Reading a Nanobody Interface on an EfeO-Type Cupredoxin-Like Domain

Our starting design is a 126-residue nanobody that sits against loops and strands of an EfeO-type cupredoxin-like domain-containing protein from Alphaproteobacteria. Nothing here has been made or tested; all structures and binding effects are predictions.

Target: MLLSGAAVLAGGPLARAHNGTVHVAIENLAFVPTEVEVRVGETIEWTNNDRFAHTATVKGGWEVTIPPGTKATRVVTANDSVNYYCRFHPNMKGRIVTTA

Starting design: QVQLVESGGGLVQAGGSLRLSCAASGRTSGIIFMGWFRQAQGKEREFVATIDWDTGSTYYTNSVKGRFTISRDDATNTVYLQMNSLKPEDTAIYYCAAEAYVDDDDSDGGPPEIYWGQGTQVTVSS

The predicted pose of the binder on its target:
């Protein structure tokens, strides 16, 4: 029988939480990874490895400030998936895909 | 352009205190953060503390929390770093840093830049 027991997913899923926390690095004016998948109730932790202060800002929503060399967190509440950016560096963009 | 002048460094015994100051001049209206980094011999420059100029919120690296206090005087565009309970590991050149927009025009003046002072030596003897 040539059918494998399960379909092999090409490319793997988006970055997801481990022990309820997903990690995003900030390096060279970029969010790494750019896109993450989270469930409501999980935590996003940003680690800023730049010498610039950064934010994770959702326009019309929330904002987290992440000073240089520090970490900051936000617990994901029940909401749609969102795009965010750094208010000081608007071309720094990221995306949070939220699942219930 | 922003010019930064530090003062207050020196030699102190472990457990002692020093107070650093940094006055900003030039195009200061664009300052969004002002604070301190340090560089120990043989190490990369690391963040110590900063003030968000808009909100007044203060931030610290973990190794200095509870020992260092950053404060500001808005009228003089000056930040201070009160360093208490100093340890030999705090020995470094301390650099004032300001993150500021270059152009104070309301139009897009580009992203912020980091401006550095000349540095002031802090030496903590054991």
């Amino acid at each position: 029988m040539l059918l494998s027991g399960a379909a092999v997913l090409a490319g793997g899923p988006l970055a997801r939480a481990h022990n309820g926390t997903v990690h995003v690095a900030i390096e060279n004016l970029a969010f790494v990874p750019t896109e993450v998948e989270v469930r409501v109730g999980e935590t996003i932790e940003w680690t800023n490895n730049d010498r610039f202060a950064h934010t994770a800002t959702v326009k019309g929503g929330w904002e987290v400030t992440i000073p240089p060399g520090t970490k900051a967190t936000r617990v994901v509440t029940a909401n749609d998936s969102v795009n965010y950016y750094c208010r000081f560096h608007p071309n720094m963009k990221g995306r949070i895909v939220t699942t219930a | 352009q922003v010019q930064l002048v530090e003062s207050g460094g020196g030699l102190v015994q472990a457990g002692g205190s020093l107070r650093l100051s940094c006055a900003a001049s030039g195009r200061t209206s664009g300052i969004i953060f002002m604070g301190w980094f340090r560089q120990a011999q043989g190490k990369e420059r690391e963040f110590v503390a900063t003030i968000d100029w808009d909100t007044g919120s203060t931030y610290y690296t973990n190794s200095v929390k509870g020992r260092f206090t950053i404060s500001r005087d808005d009228a003089t565009n000056t930040v201070y770093l009160q360093m208490n309970s100093l340890k030999p590991e705090d020995t470094a050149i301390y650099y004032c840093a300001a993150e500021a927009y270059v152009d104070d025009d309301d139009s897009d003046g580009g992203p912020p830049e980091i401006y550095w002072g000349q540095g002031t030596q802090v030496t903590v003897s054991s």

Numbering is sequential along each chain. The binder's CDR1 places Ile32 against target Phe88, and Phe33 against target Ala53, Thr65 and Phe88. In CDR2, Tyr59 lies on target Thr65 and Pro67. CDR3 contributes Glu99, Pro112 and Ile114, which between them meet target Arg51, Phe52, Ala53 and Phe88. The framework adds Phe37, Phe47 and Trp116, and brings Arg45 near the like-charged target Arg51.

Every change is to the binder, and each design is compared with the template, the best design so far.

1. How does the Tyr59→Phe design bind compared with the template? Result: Far more weakly, by prediction. Tyrosine rests on target Thr65 and Pro67, but phenylalanine yields no reliable pose. The missing hydroxyl evidently matters to the model, although the contacts show no hydrogen bond to explain why.

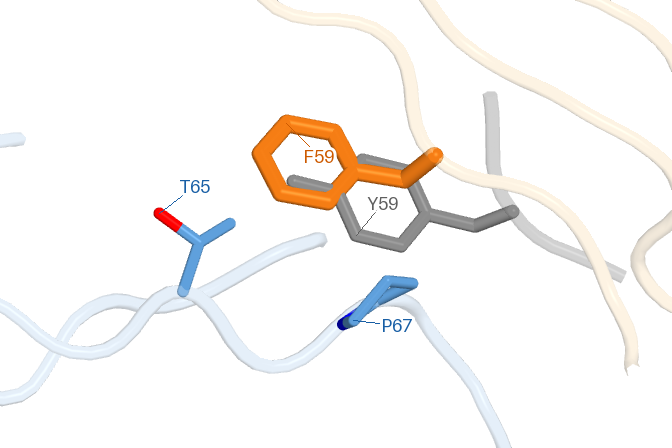
Tyr59→Phe beside target Thr65 and Pro67, with the old side chain gray, the new one orange and target residues blue. Here and below, any dashes link polar atoms that lie close in one sampled model; only those that persist from model to model count as bonds in the text.

2. Is Glu99→Gln a favourable change for binding? Result: Yes, it is predicted to be favourable. Glutamine keeps glutamate's contact with target Phe52 and its hydrogen bond to the backbone of target Ala53, and now also packs against Ala53. A neutral amide is probably easier to bury here than a charge. This design becomes the template.

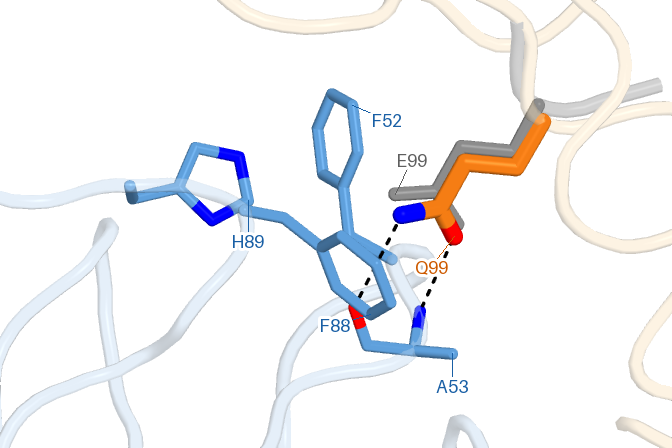
Glu99→Gln with target Phe52, Ala53, Phe88 and His89.

3. What is the expected binding outcome of Ile114→Glu? Result: Probably diminished binding. Both side chains touch target Phe52, so the contact survives, but a carboxylate is presumably a poorer partner for that ring than a hydrocarbon. No salt bridge to nearby target Arg51 appears in compensation.

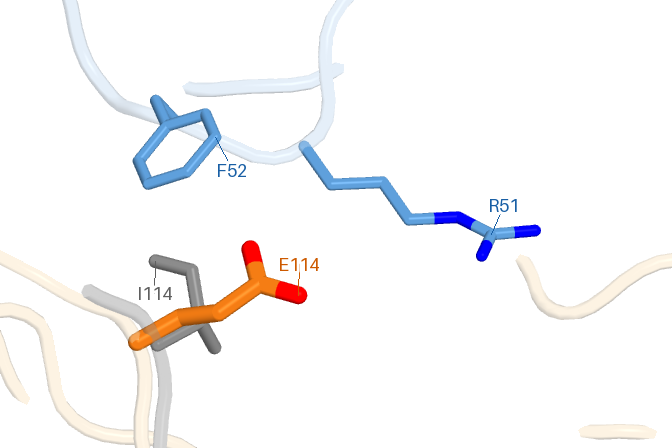
Ile114→Glu with target Arg51 and Phe52.

4. Does Tyr59→Asn + Pro112→Ile push affinity up or down? Result: Sharply down, the prediction says. In the template, Tyr59 covers target Thr65 and Pro67, and Pro112 meets target Phe88 and His89. With both replaced, the binder cannot be placed confidently, and this design alone cannot divide the blame.

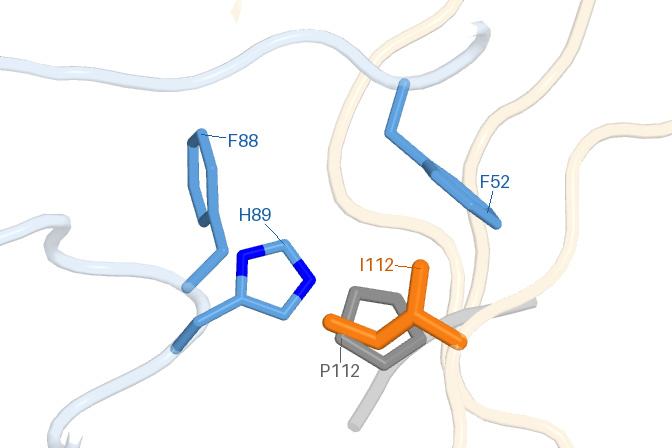
Pro112→Ile with target Phe52, Phe88 and His89.

5. How does Tyr59→His + Glu113→Arg compare with the template? Result: It is modelled to bind much more weakly, with no dependable pose. Histidine offers target Thr65 and Pro67 a smaller, more polar ring, while arginine reverses the charge of a CDR3 residue that only grazes target Phe52. Either could contribute.

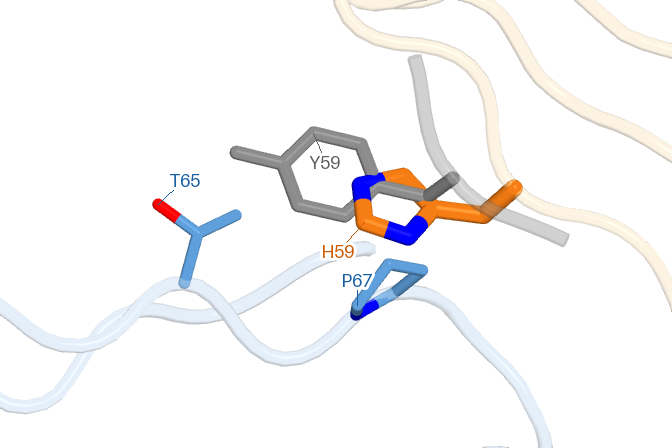
Tyr59→His with target Thr65 and Pro67.

6. Is Gln99→Phe + Glu113→Val favourable? Result: No, it is computed to be strongly unfavourable, and the pose becomes uncertain. Phenylalanine cannot reproduce a side-chain hydrogen bond to the backbone of target Ala53, and may crowd target Phe52. That is a plausible cause, but valine's effect at the interface edge is not separated from it.

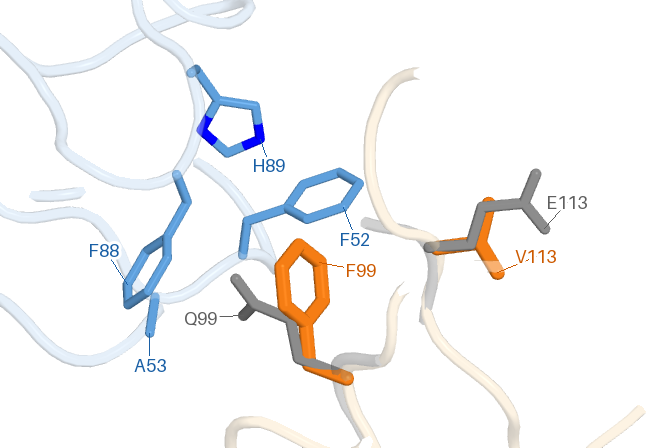
Gln99→Phe + Glu113→Val laid onto the template's pose, with target Phe52, Ala53, Phe88 and His89.

7. What should we expect from Ile32→Leu + Pro112→Ile? Result: Probably weaker binding. Leu32 still touches target Phe88, while Ile112 keeps Phe88, gains target Phe52 and loses target His89. The binder's Arg45 also no longer sits close to target Arg51. Relief of that repulsion seems not to offset the altered packing, though neither change is isolated.

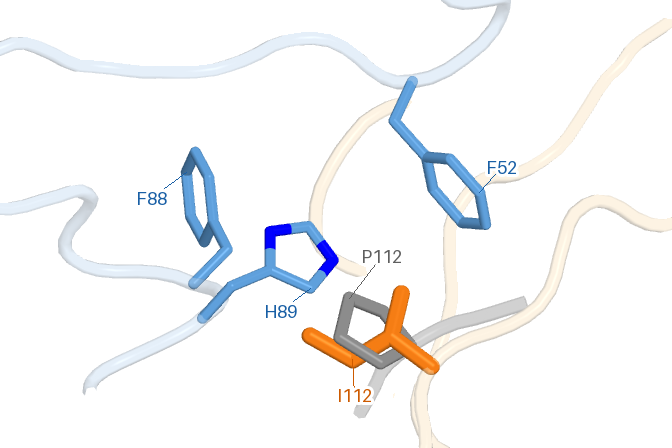
Pro112→Ile with target Phe52, Phe88 and His89.

8. Which way does Tyr59→Leu + Pro112→Glu move affinity? Result: Steeply down in the prediction, with no trustworthy placement. Leucine removes the ring lying on target Thr65 and Pro67, and glutamate puts a charge where proline meets target Phe88 and His89. Both could plausibly spoil the fit.

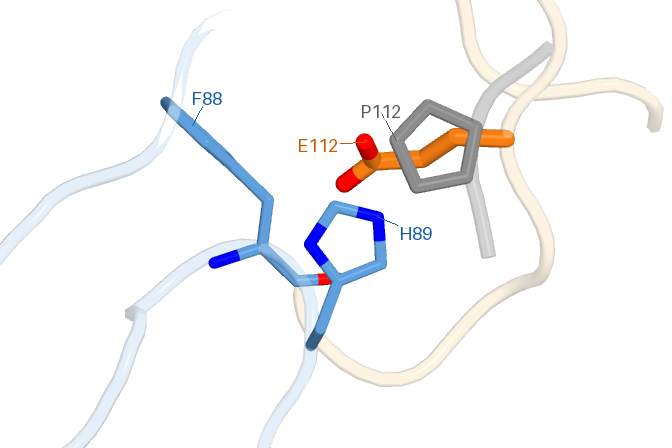
Pro112→Glu laid onto the template's pose, with target Phe88 and His89.

9. How does Phe33→Asp + Tyr59→Thr bind relative to the template? Result: Far less tightly, according to the model, which settles on no clear pose. Two aromatic rings that together cover target Ala53, Thr65, Pro67 and Phe88 give way to short polar groups, probably too small to span that surface.

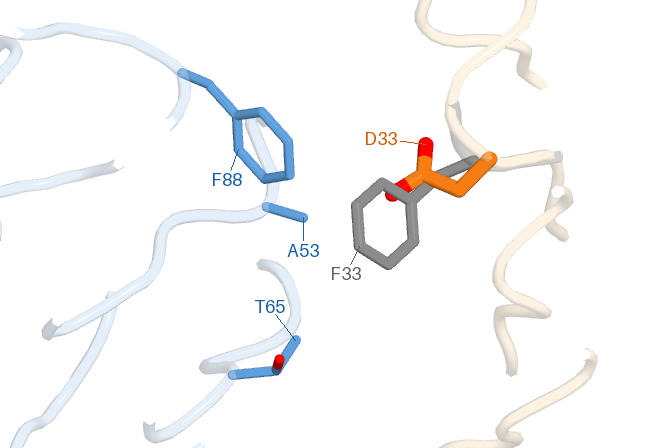
Phe33→Asp laid onto the template's pose, with target Ala53, Thr65 and Phe88.

10. Does Tyr101→Thr favour binding? Result: No, it is predicted to be very unfavourable. This CDR3 tyrosine only brushes target Arg87 and Phe88, and threonine makes no lasting contact. So little lost contact hardly explains so large an effect; perhaps the ring supports the loop's shape.

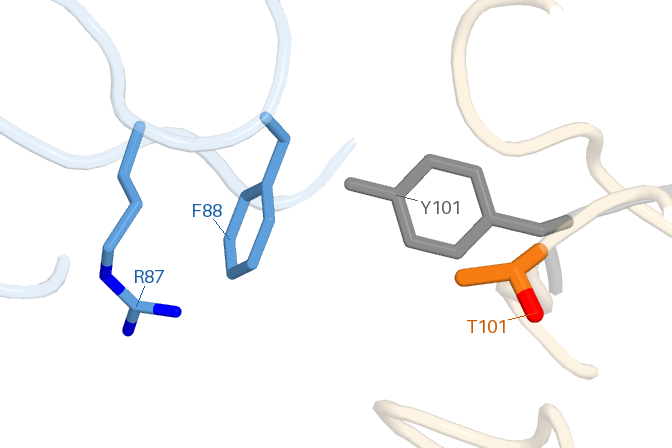
Tyr101→Thr with target Arg87 and Phe88.

11. What is the expected outcome of Tyr59→Asn alone? Result: Probably much diminished binding. Without the tyrosine on target Thr65 and Pro67, there is again no reliable pose, so this change suffices to produce the kind of loss seen in design 4. Polarity alone apparently cannot stand in for tyrosine.

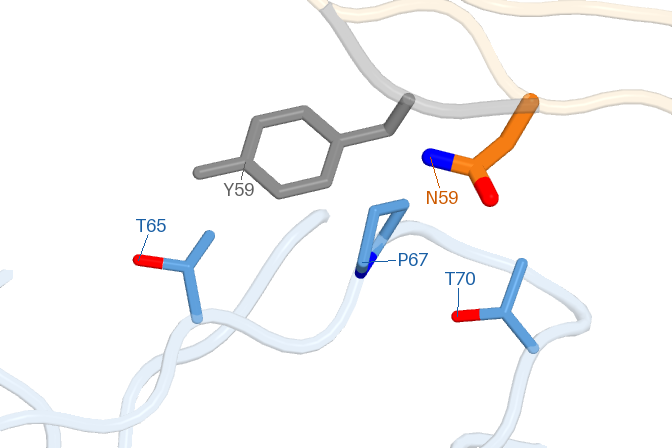
Tyr59→Asn with target Thr65, Pro67 and Thr70.

12. Does Phe33→Lys raise affinity or lower it? Result: Predicted affinity falls a long way, and the binder's position becomes doubtful. Phenylalanine bridges target Ala53, Thr65 and Phe88. A flexible chain with a charged tip is probably a poor substitute on this uncharged patch.

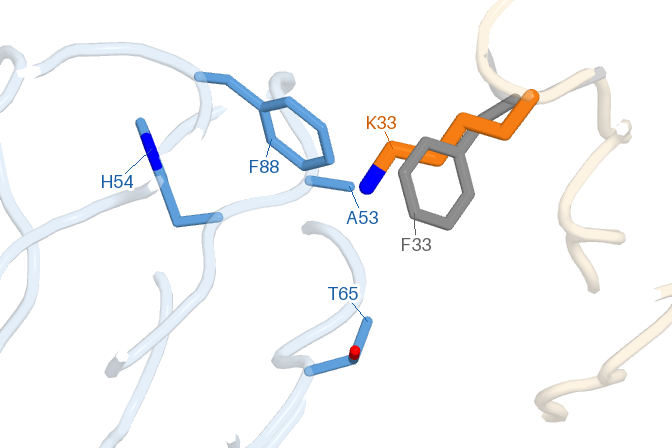
Phe33→Lys laid onto the template's pose, with target Ala53, His54, Thr65 and Phe88.

13. How does Gln99→Glu + Pro112→Ile bind beside the template? Result: Much more weakly in the model, with no secure pose. The charge returns next to target Phe52 and Ala53, and the proline on target Phe88 and His89 goes. Each change allows a pose in an earlier design, so their costs may be accumulating.

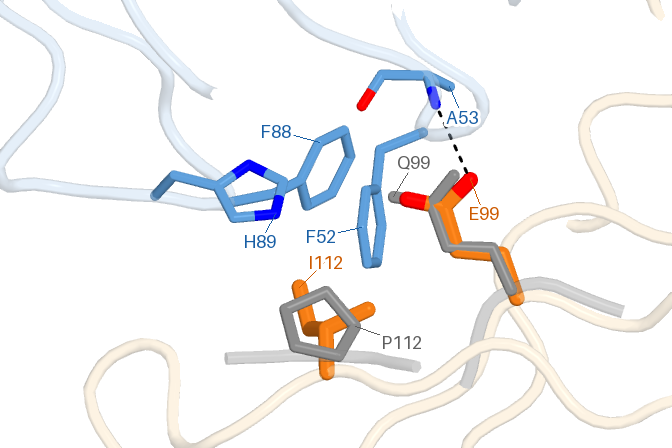
Gln99→Glu + Pro112→Ile with target Phe52, Ala53, Phe88 and His89.

14. Is Phe33→Ile + Pro111→Leu a favourable pair? Result: No, the prediction is strongly unfavourable and gives no convincing placement. Isoleucine is hydrophobic but lacks the flat ring that spans target Ala53, Thr65 and Phe88. Pro111 only skims target Phe88 and His89, yet may stiffen CDR3, so either change could be responsible.

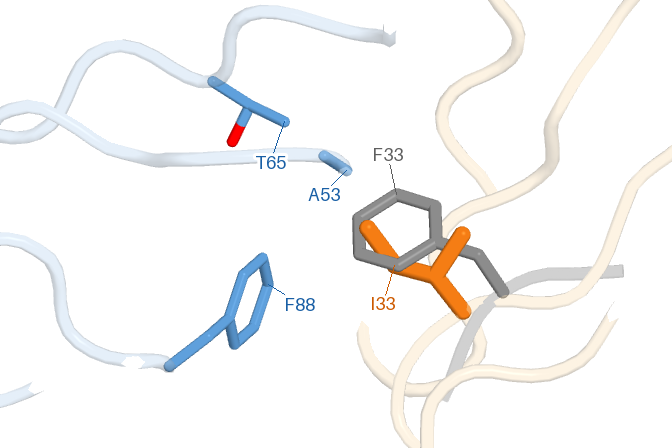
Phe33→Ile with target Ala53, Thr65 and Phe88.

15. What binding do we expect from Val102→Ala + Ile114→Leu? Result: Probably improved binding. The template's Ile114 touches only target Phe52, whereas leucine also reaches target Arg51, perhaps because it branches farther from the backbone. Position 102 makes no steady contact either way, but an indirect effect on CDR3 remains possible. Both changes pass into the new template.

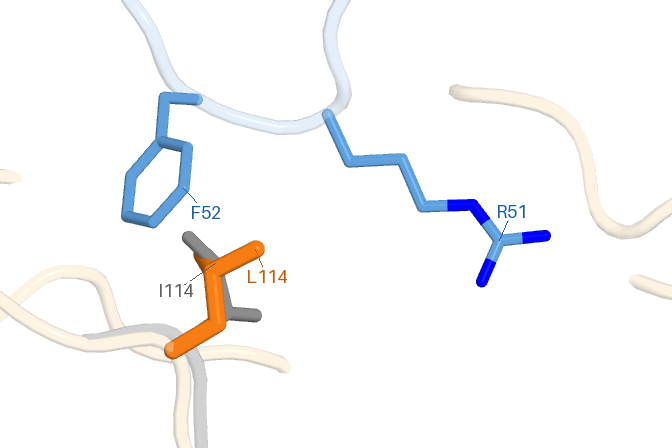
Ile114→Leu with target Arg51 and Phe52.

16. Does Tyr59→Thr send affinity up or down? Result: Far down, as computed. Threonine keeps the contact with target Pro67 but loses target Thr65. Together with the phenylalanine result, this suggests that the site needs both tyrosine's reach and its hydroxyl.

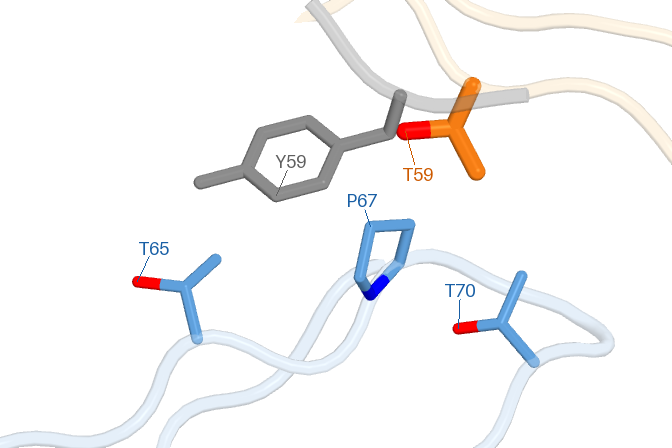
Tyr59→Thr with target Thr65, Pro67 and Thr70.

17. How does the Pro112→Phe design compare with the template? Result: It is predicted to bind far more weakly. Phenylalanine retains target Phe88 and His89 and adds Phe52, and the binder's Asp52 and Asp54 gain salt bridges to target Arg87. However, the binder's Phe37 and Trp116 lose target Arg51. The bulky ring may tilt the nanobody, so new contacts need not mean a better fit.

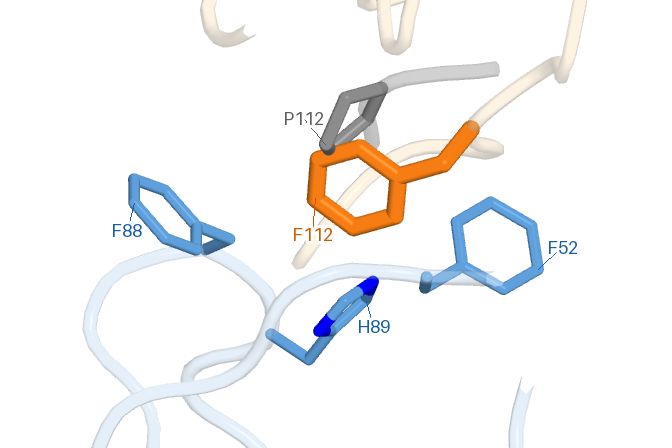
Pro112→Phe with target Phe52, Phe88 and His89.

18. Is Phe33→Leu favourable for binding? Result: No, it is modelled as heavily unfavourable. Leucine holds on to target Ala53 and Phe88 but no longer touches target Thr65. Hydrophobicity seems insufficient without the breadth of the ring.

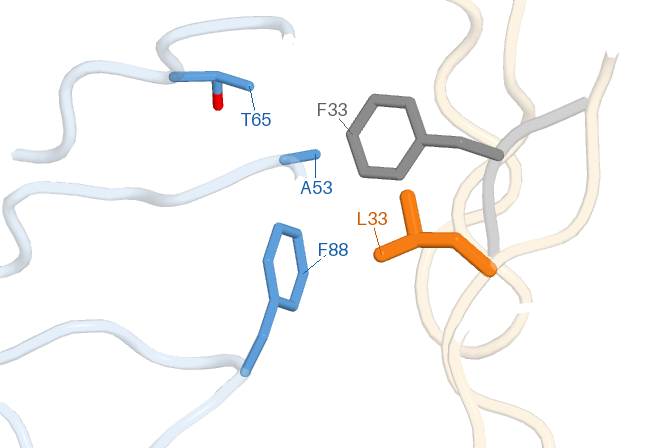
Phe33→Leu with target Ala53, Thr65 and Phe88.

19. What is the expected outcome of Thr50→Ser + Leu114→Ile? Result: Probably greatly diminished binding. Isoleucine here touches target Arg51 and Phe52, just as leucine does, and neither residue at CDR2 position 50 makes steady contact. The contacts do not explain the loss, and neither change can be singled out.

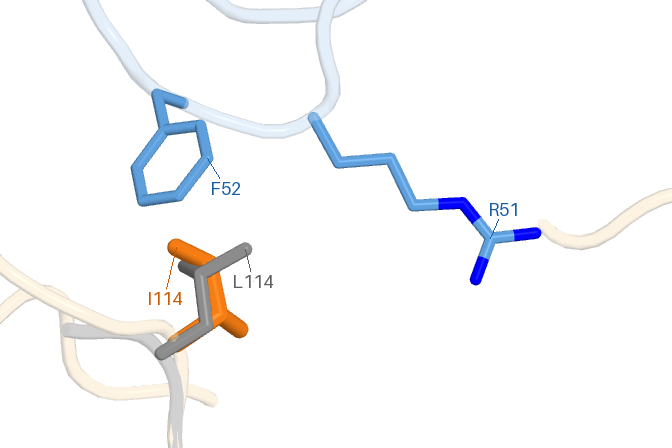
Leu114→Ile with target Arg51 and Phe52.

The best overall is design 15, carrying Glu99→Gln + Val102→Ala + Ile114→Leu. It is predicted to bind far better than the starting design, and its modelled interface is moderately confident.

Final design: QVQLVESGGGLVQAGGSLRLSCAASGRTSGIIFMGWFRQAQGKEREFVATIDWDTGSTYYTNSVKGRFTISRDDATNTVYLQMNSLKPEDTAIYYCAAQAYADDDDSDGGPPELYWGQGTQVTVSS

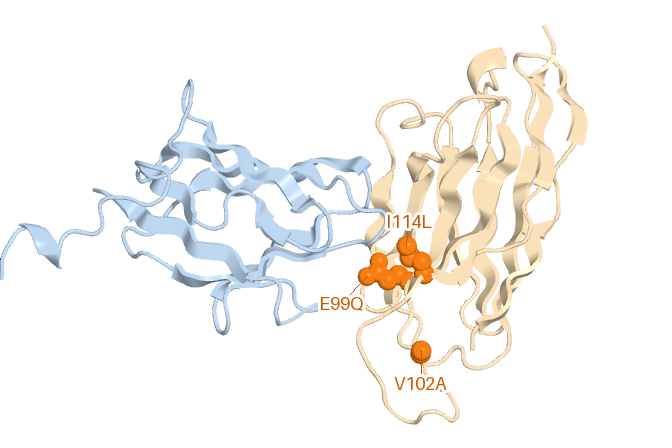
The final complex, with the target pale blue, the binder pale orange and side chains that differ from the start as orange spheres.

So what does this target want? The predictions favour aromatic rings across its uncharged surface: binder Phe33 over target Ala53, Thr65 and Phe88, and binder Tyr59, hydroxyl included, over target Thr65 and Pro67. They favour neutral Gln99 for hydrogen bonding to the target's Ala53 backbone, compact Pro112 against target Phe88 and His89, and a hydrophobic residue at 114 beside target Arg51 and Phe52. Leucine is the leading choice there, though its benefit is only seen together with Ala102.

The predictions also support keeping binder Tyr101, despite its light contact. Binder Ile32 on target Phe88 and the framework's Phe37, Phe47 and Trp116 around target Arg51, Pro67, Pro68 and Thr70 complete the interface, although none is varied alone. The changes to avoid are charges at binder positions 33, 99 and 114, smaller side chains at 33, 59 and 101, and extra bulk at 112.